Scientist: The target is a pentapeptide repeat-containing protein from Phormidium sp. FACHB-1136, possibly just one domain of it.

Target sequence: MADETQLARLKAGVDDWNAWREANSEMAIDLERTNLSGANLRRANLSGANLRSTDLSGTNLSGANLCRANLLATFLSAANLSKADLSFTDLRCANLLGADLHKADLSGANLCRADLRDADLRFTDLCDADLRFTDLRDADLSDSNLDDSNLLGANLEGAIR

Starting minibinder: DEEKEKKKQEIKYNYMSKVEKLYEEFEEKVEEIEKEYKEENPGSSSEEAEEQLEKKLEKPSEEYDKEREKLEKEYEEEMKKQ

The two are predicted to dock like this:
């Protein structure tokens, strides 16, 4: 169940949101099942946030801190996640169709069954990522770090490596 | 308008809830097959186990893909009505 006060605070501006997070670092963030599509969340501190089943399509999340966030079953299609910290996120079943993830940190992320078709994954860190059954068709994985990742059942048709 | 946006969000949430349930069922099958393989083949290499597990999971993976595609089509049809 989403916290409507937190949602309103985030939508009001990232700088104030980040300051609030720093002052309230122990507060659990619950933005589950909310609509943040198209929002400008550049450099937002969303570490550890519950964003399960949230609509983040078309969102600007460049440089955002999403470390250890719960992004299970989120809509992230066409989102800008360039340079974002997505380490240790739960991205299972997430829709990342056409997302810009270049230079993102996805180390240790769980991307099992995620849809990454047409995603820009250039220069990403995918070390230790769980990519089982991930749809990577036509994704650009140039210069990505796939060390110790699990690609069992992943679909790499048309992907650039 | 606000009511139209609430309906769209409800459709998206409902779709993603169904996808999540489908994934949970698939994950259980993967875990079961992995456990059974390791019990029958102790000491197998990770590369050898990976190849065999992929083959054993081919049919469940096809079933998942078919159900996922069905859910996507239903979602697209519901969104067109908005």

Colleague: All structures and binding effects here are model predictions, so experiments might show something different.

Scientist: Does the binder bind better with glutamate 24 to phenylalanine and glutamate 27 to aspartate, both in its first helix?

Colleague: Yes, it is predicted to bind better, and this mutant becomes the baseline. Glu24 had no lasting contact, whereas Phe24 rests against target Leu72 and Arg92. The shorter Asp27 gives up a salt bridge to that arginine, so the new packing may outweigh the loss.

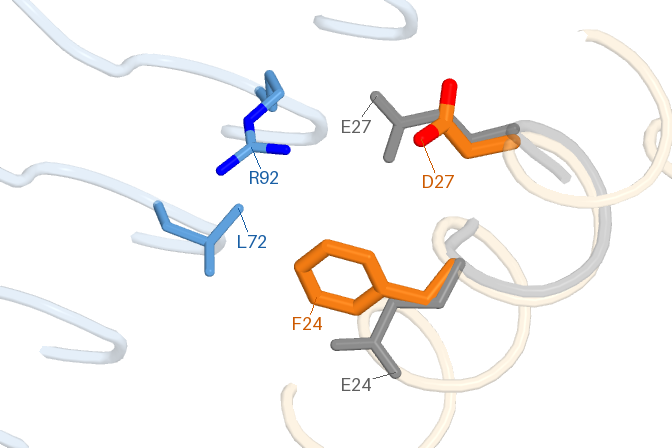
Glutamate 24 to phenylalanine and glutamate 27 to aspartate near target Leu72 and Arg92, with old side chains gray, new ones orange and target residues blue. Here and below, any dashes link polar atoms that lie close in one sampled model; only those that persist from model to model count as bonds in the text.

Scientist: Is binding tighter or looser with glutamate 20 to isoleucine, glutamate 34 to arginine and, in the second helix, tyrosine 64 to histidine?

Colleague: Looser, by prediction. Ile20 touches target Ala73 but cannot keep glutamate's salt bridge to target Arg52, and Arg34 brings positive charge near target Arg132. Binder Phe24 also loses its packing. A new hydrogen bond from His64 to target Arg113 apparently doesn't compensate.

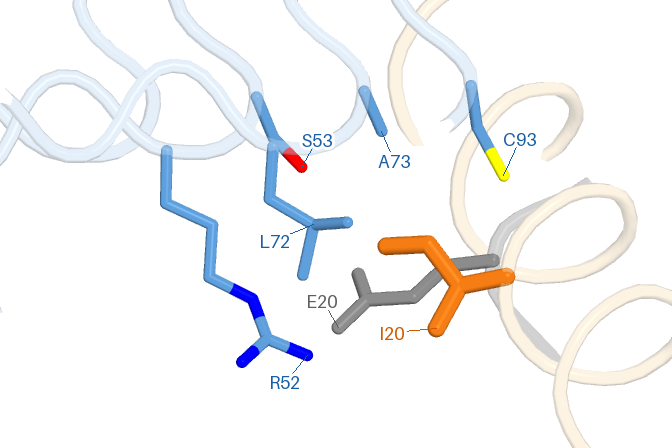
Glutamate 20 to isoleucine beside target Arg52, Leu72 and Ala73.

Scientist: Is the mutant with phenylalanine 26 to tyrosine and leucine 57 to alanine a stronger binder?

Colleague: No, it is modelled as weaker. Phe26 and Leu57, one from each helix, both lean on target Phe133. Tyr26 keeps only target Arg113, and Ala57 falls short, so the likely cost is hydrophobic cover over Phe133.

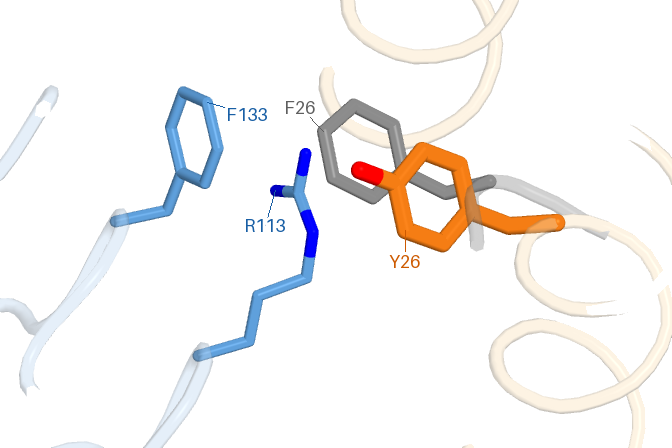
Phenylalanine 26 to tyrosine beside target Arg113 and Phe133.

Scientist: Should we expect improvement from tyrosine 15 to alanine, glutamate 20 to asparagine and tyrosine 64 to leucine?

Colleague: No, expect a steep decline. The mutant has no reliable placement on the target, so its contacts are unknown. It removes the rings that met target Phe75 and Arg113, along with the charge that paired with target Arg52. Any of these could matter.

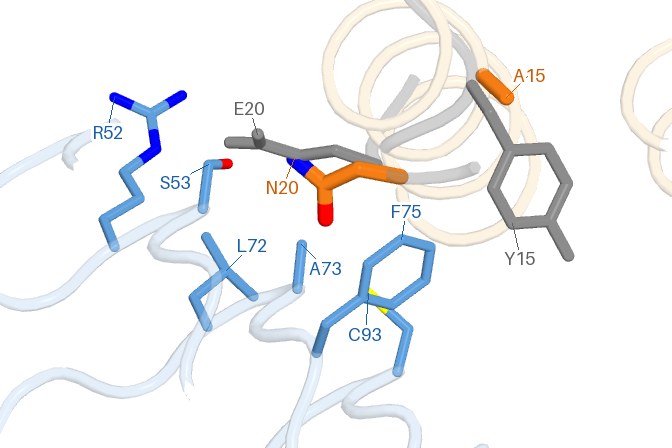
Glutamate 20 to asparagine and tyrosine 15 to alanine, overlaid on the baseline's pose near target Arg52 and Phe75.

Scientist: Does it bind better with lysine 12 to glutamate, methionine 16 to valine and phenylalanine 26 to arginine, all in the first helix?

Colleague: No, the prediction is far worse, with no trustworthy binding position. Lys12 paired with target Asp55, Met16 lay on target Ser53 and Phe75, and Phe26 met target Arg113. Plausibly, Glu12 and Arg26 both face like charges, while valine lacks methionine's reach.

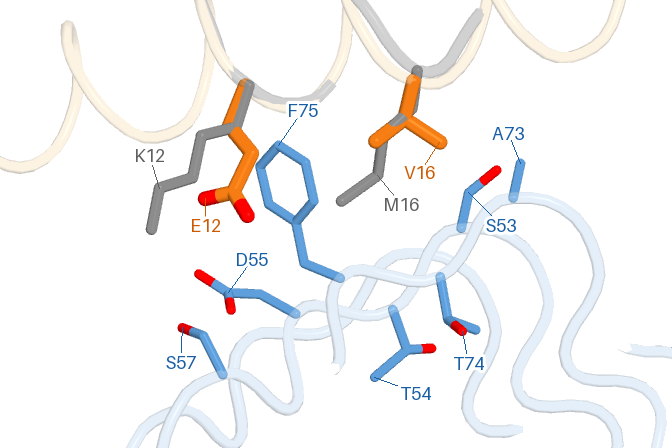
Methionine 16 to valine and lysine 12 to glutamate, overlaid on the baseline's pose near target Asp55 and Phe75.

Scientist: Tighter or looser with tyrosine 13 to arginine, phenylalanine 24 to valine and serine 61 to asparagine?

Colleague: The predicted binding is looser. Tyr13 lay against target Arg33 and hydrogen-bonded to that loop's backbone, while Arg13 holds nothing steadily. Val24 loses the ring's packing. Asn61, in the second helix, preserves serine's contacts, which points toward the two missing aromatics.

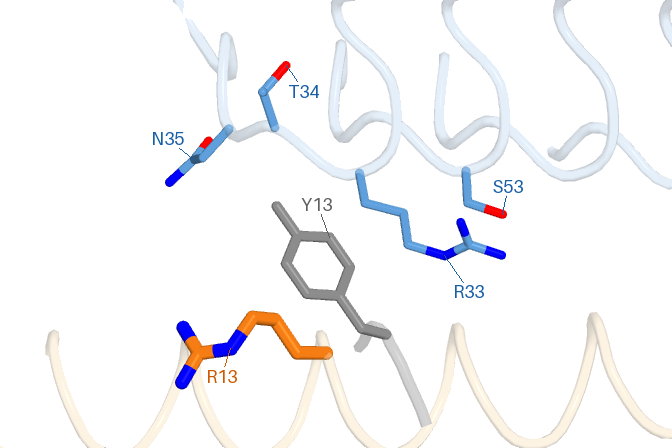
Tyrosine 13 to arginine beside target Arg33, Thr34 and Asn35.

Scientist: Do lysine 12 to tyrosine, tyrosine 13 to lysine and serine 61 to proline make a stronger binder?

Colleague: No, a much weaker one is predicted, and its placement is uncertain. Tyr12 cannot form the salt bridge to target Asp55, and Lys13 puts a positive charge where a ring met target Arg33. Proline lacks serine's hydroxyl for target Arg113 and may distort the helix.

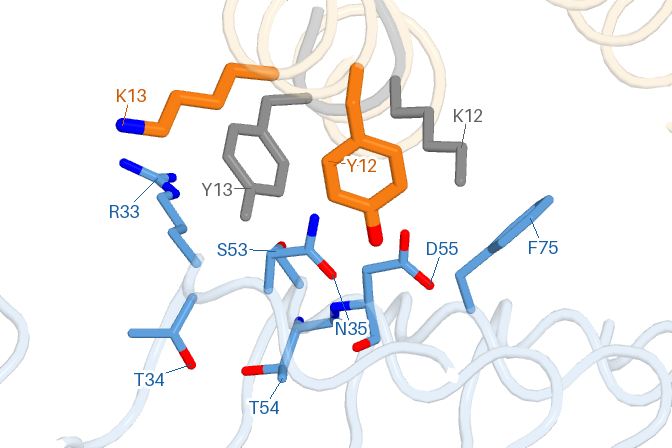
Lysine 12 to tyrosine and tyrosine 13 to lysine near target Arg33 and Asp55.

Scientist: Should we expect a gain from tyrosine 13 to phenylalanine, glutamate 54 to leucine and tyrosine 75 to phenylalanine?

Colleague: Yes, improvement is expected, and all three join the baseline. Phe13 loses the backbone hydrogen bonds but packs against target Arg33 and Thr34. In the second helix, Leu54 keeps the contact with target Leu152, and binder Phe75 still meets the target's own Phe75. Less polar side chains may suit these spots, though no edit can be credited alone.

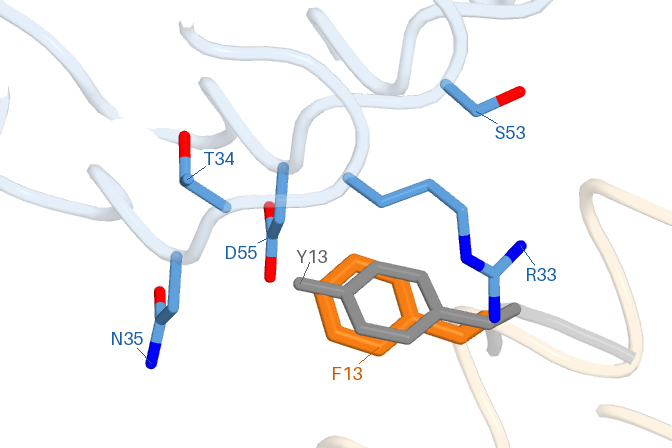
Tyrosine 13 to phenylalanine beside target Arg33, Thr34 and Asn35.

Scientist: Is binding better with phenylalanine 13 to histidine, serine 17 to arginine and phenylalanine 24 to tyrosine?

Colleague: No, it is computed to be far worse. His13 keeps target Arg33 but loses Thr34. Arg17 drops serine's hydrogen bond to that arginine, perhaps through charge repulsion. Tyr24 still touches target Leu72, making it a less obvious suspect.

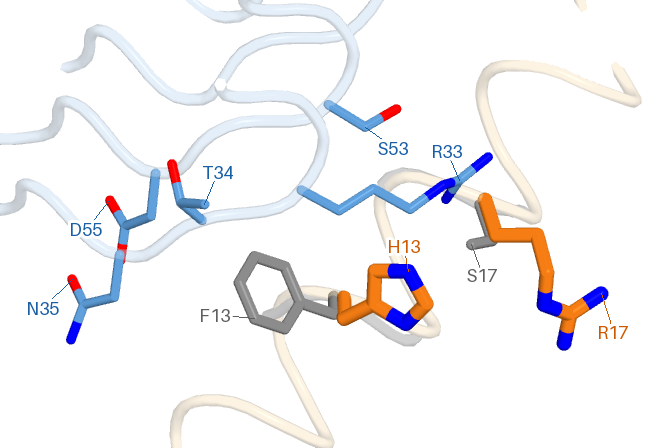
Phenylalanine 13 to histidine and serine 17 to arginine near target Arg33 and Thr34.

Scientist: Would glutamine 9 to alanine, phenylalanine 24 to valine and leucine 54 to alanine tighten or loosen binding?

Colleague: Loosen it, according to the prediction. Each side chain shrinks. Ala9, early in the first helix, cannot make glutamine's hydrogen bonds to target Asn35 and Asp55. Val24 no longer reaches target Leu72, and Ala54 only grazes target Leu152.

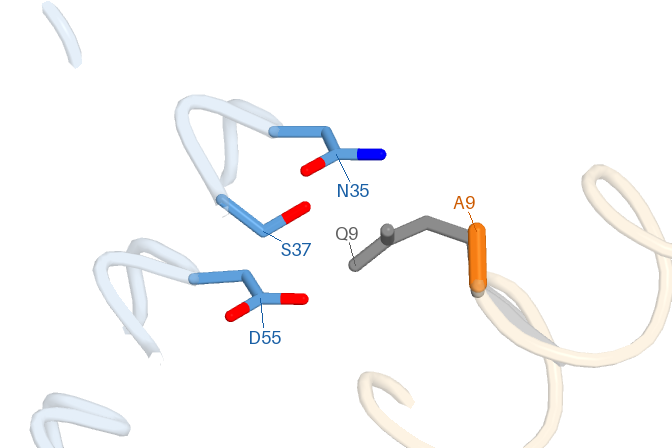
Glutamine 9 to alanine beside target Asn35 and Asp55.

Scientist: Is the mutant with tyrosine 15 to histidine, tyrosine 23 to histidine and glutamate 34 to aspartate stronger?

Colleague: No, it is predicted to be much weaker. His15 still touches target Phe75, but His23 keeps only target Arg92 and Cys93, losing Arg113. Asp34 drops a salt bridge to target Arg132, and binder Glu72 loses one to target Arg117. The first helix probably needs its longer side chains here.

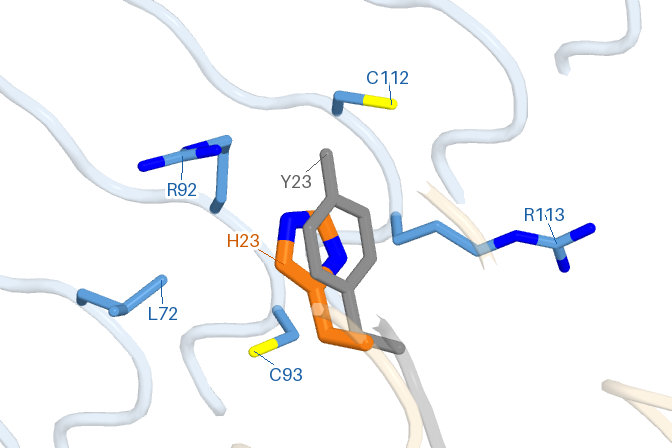
Tyrosine 23 to histidine among target Arg92, Cys93 and Arg113.

Scientist: Should we expect improvement from glutamine 9 to serine, glutamate 20 to isoleucine and aspartate 65 to serine?

Colleague: No, expect a decline. Ser9 loses glutamine's hydrogen bonds. Salt bridges also go, from position 20 to target Arg52 and from position 65, in the second helix, to target Arg113. Ile20 packs against target Arg52, Leu72 and Ala73, but that seems insufficient.

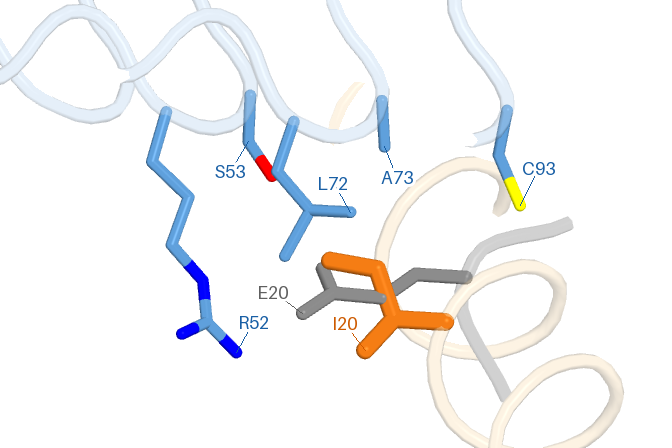
Glutamate 20 to isoleucine near target Arg52, Ser53 and Leu72.

Scientist: Does it bind better with serine 17 to aspartate, aspartate 27 to methionine and glutamate 58 to alanine?

Colleague: Yes, better in the prediction, so this is the new baseline. Asp17 turns a hydrogen bond with target Arg33 into a salt bridge. Met27 reaches target Cys112 where aspartate had no partner, and binder Val30 now meets target Phe133. Position 58 makes no steady contact either way. Together, the gains seem to outweigh lost polar contacts with target Ser53, Arg113 and Arg132.

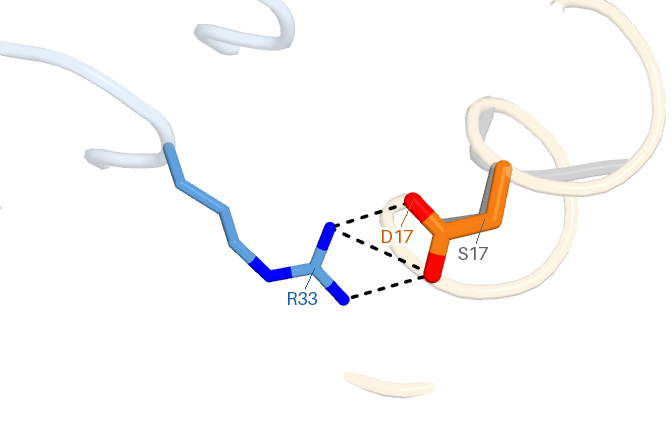
Serine 17 to aspartate beside target Arg33.

Scientist: Tighter or looser with phenylalanine 13 to valine, glutamate 50 to methionine and tyrosine 64 to asparagine?

Colleague: Looser, as modelled. Val13 only brushes target Arg33, and nearby binder Gln9 loses its hydrogen bonds. Asn64 trades packing on target Arg113 for a hydrogen bond. Met50, in the second helix, touches target Leu152 as glutamate did, so the lost rings are the likelier cause.

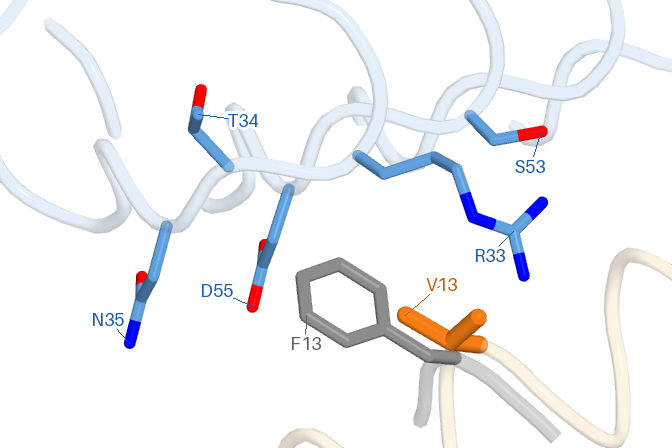
Phenylalanine 13 to valine beside target Arg33 and Thr34.

Scientist: Do lysine 8 to isoleucine and glutamate 10 to glutamine give a stronger binder?

Colleague: No, it is predicted to bind about as well, and the baseline stays. Neither first-helix position holds the target before or after.

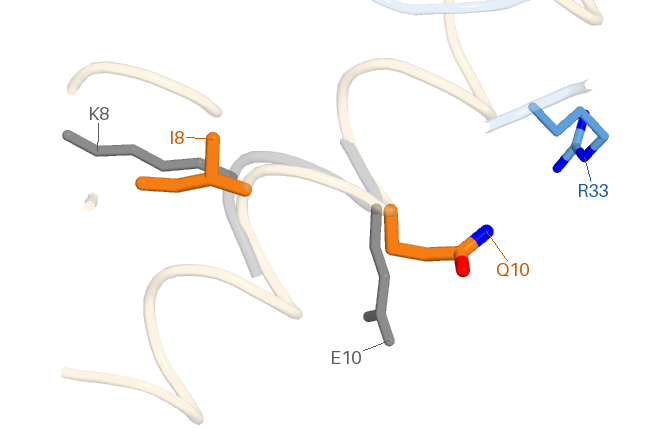
Glutamate 10 to glutamine and lysine 8 to isoleucine, with target Arg33.

Scientist: Should we expect a gain from glutamate 10 to glutamine, glutamate 47 to alanine and glutamine 52 to glutamate?

Colleague: No, expect no meaningful change, so these edits are left out. Like position 10, second-helix positions 47 and 52 have no steady target partner with either side chain.

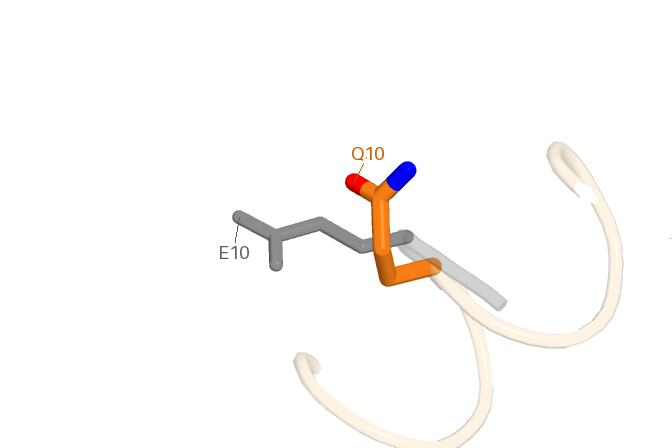
Glutamate 10 to glutamine, with no target residue close enough to draw.

Scientist: Which design comes out best?

Colleague: The one carrying Phe13, Asp17, Phe24, Met27, Leu54, Ala58 and Phe75. It is predicted to bind far better than the start, with a confidently modelled interface.

Final sequence: DEEKEKKKQEIKFNYMDKVEKLYFEFMEKVEEIEKEYKEENPGSSSEEAEEQLLKKLAKPSEEYDKEREKLEKEFEEEMKKQ

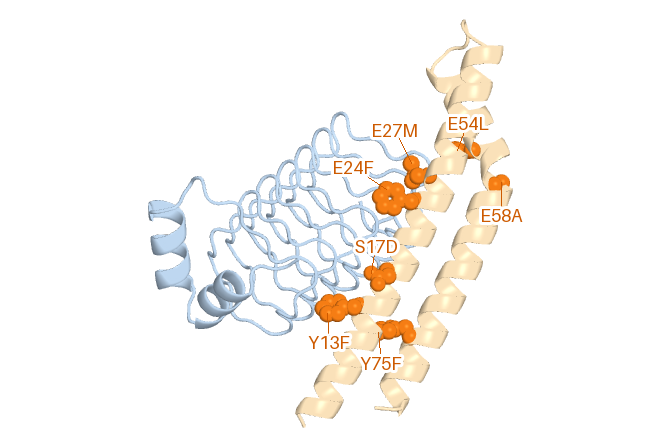
The final complex, with the target pale blue, the binder pale orange and side chains that differ from the start as orange spheres.

Scientist: What does this target want from a binder?

Colleague: The predictions favor large side chains lying across its arginine-rich loops, though combined edits leave individual contributions uncertain. On the binder's first helix, that means aromatics at 13, 15, 23, 24 and 26, with phenylalanine preferred at 13, and methionines at 16 and 27. On the second, it means Leu54, Leu57, Tyr64 and Phe75.

They also favor matched polar partners: binder Asp17, Glu20 and Asp65 for target Arg33, Arg52 and Arg113, binder Lys12 for target Asp55, and binder Gln9 for target Asn35 and Asp55. What they disfavor is shrinking these contact residues, swapping their rings for histidine, or placing positive charges opposite the target's arginines.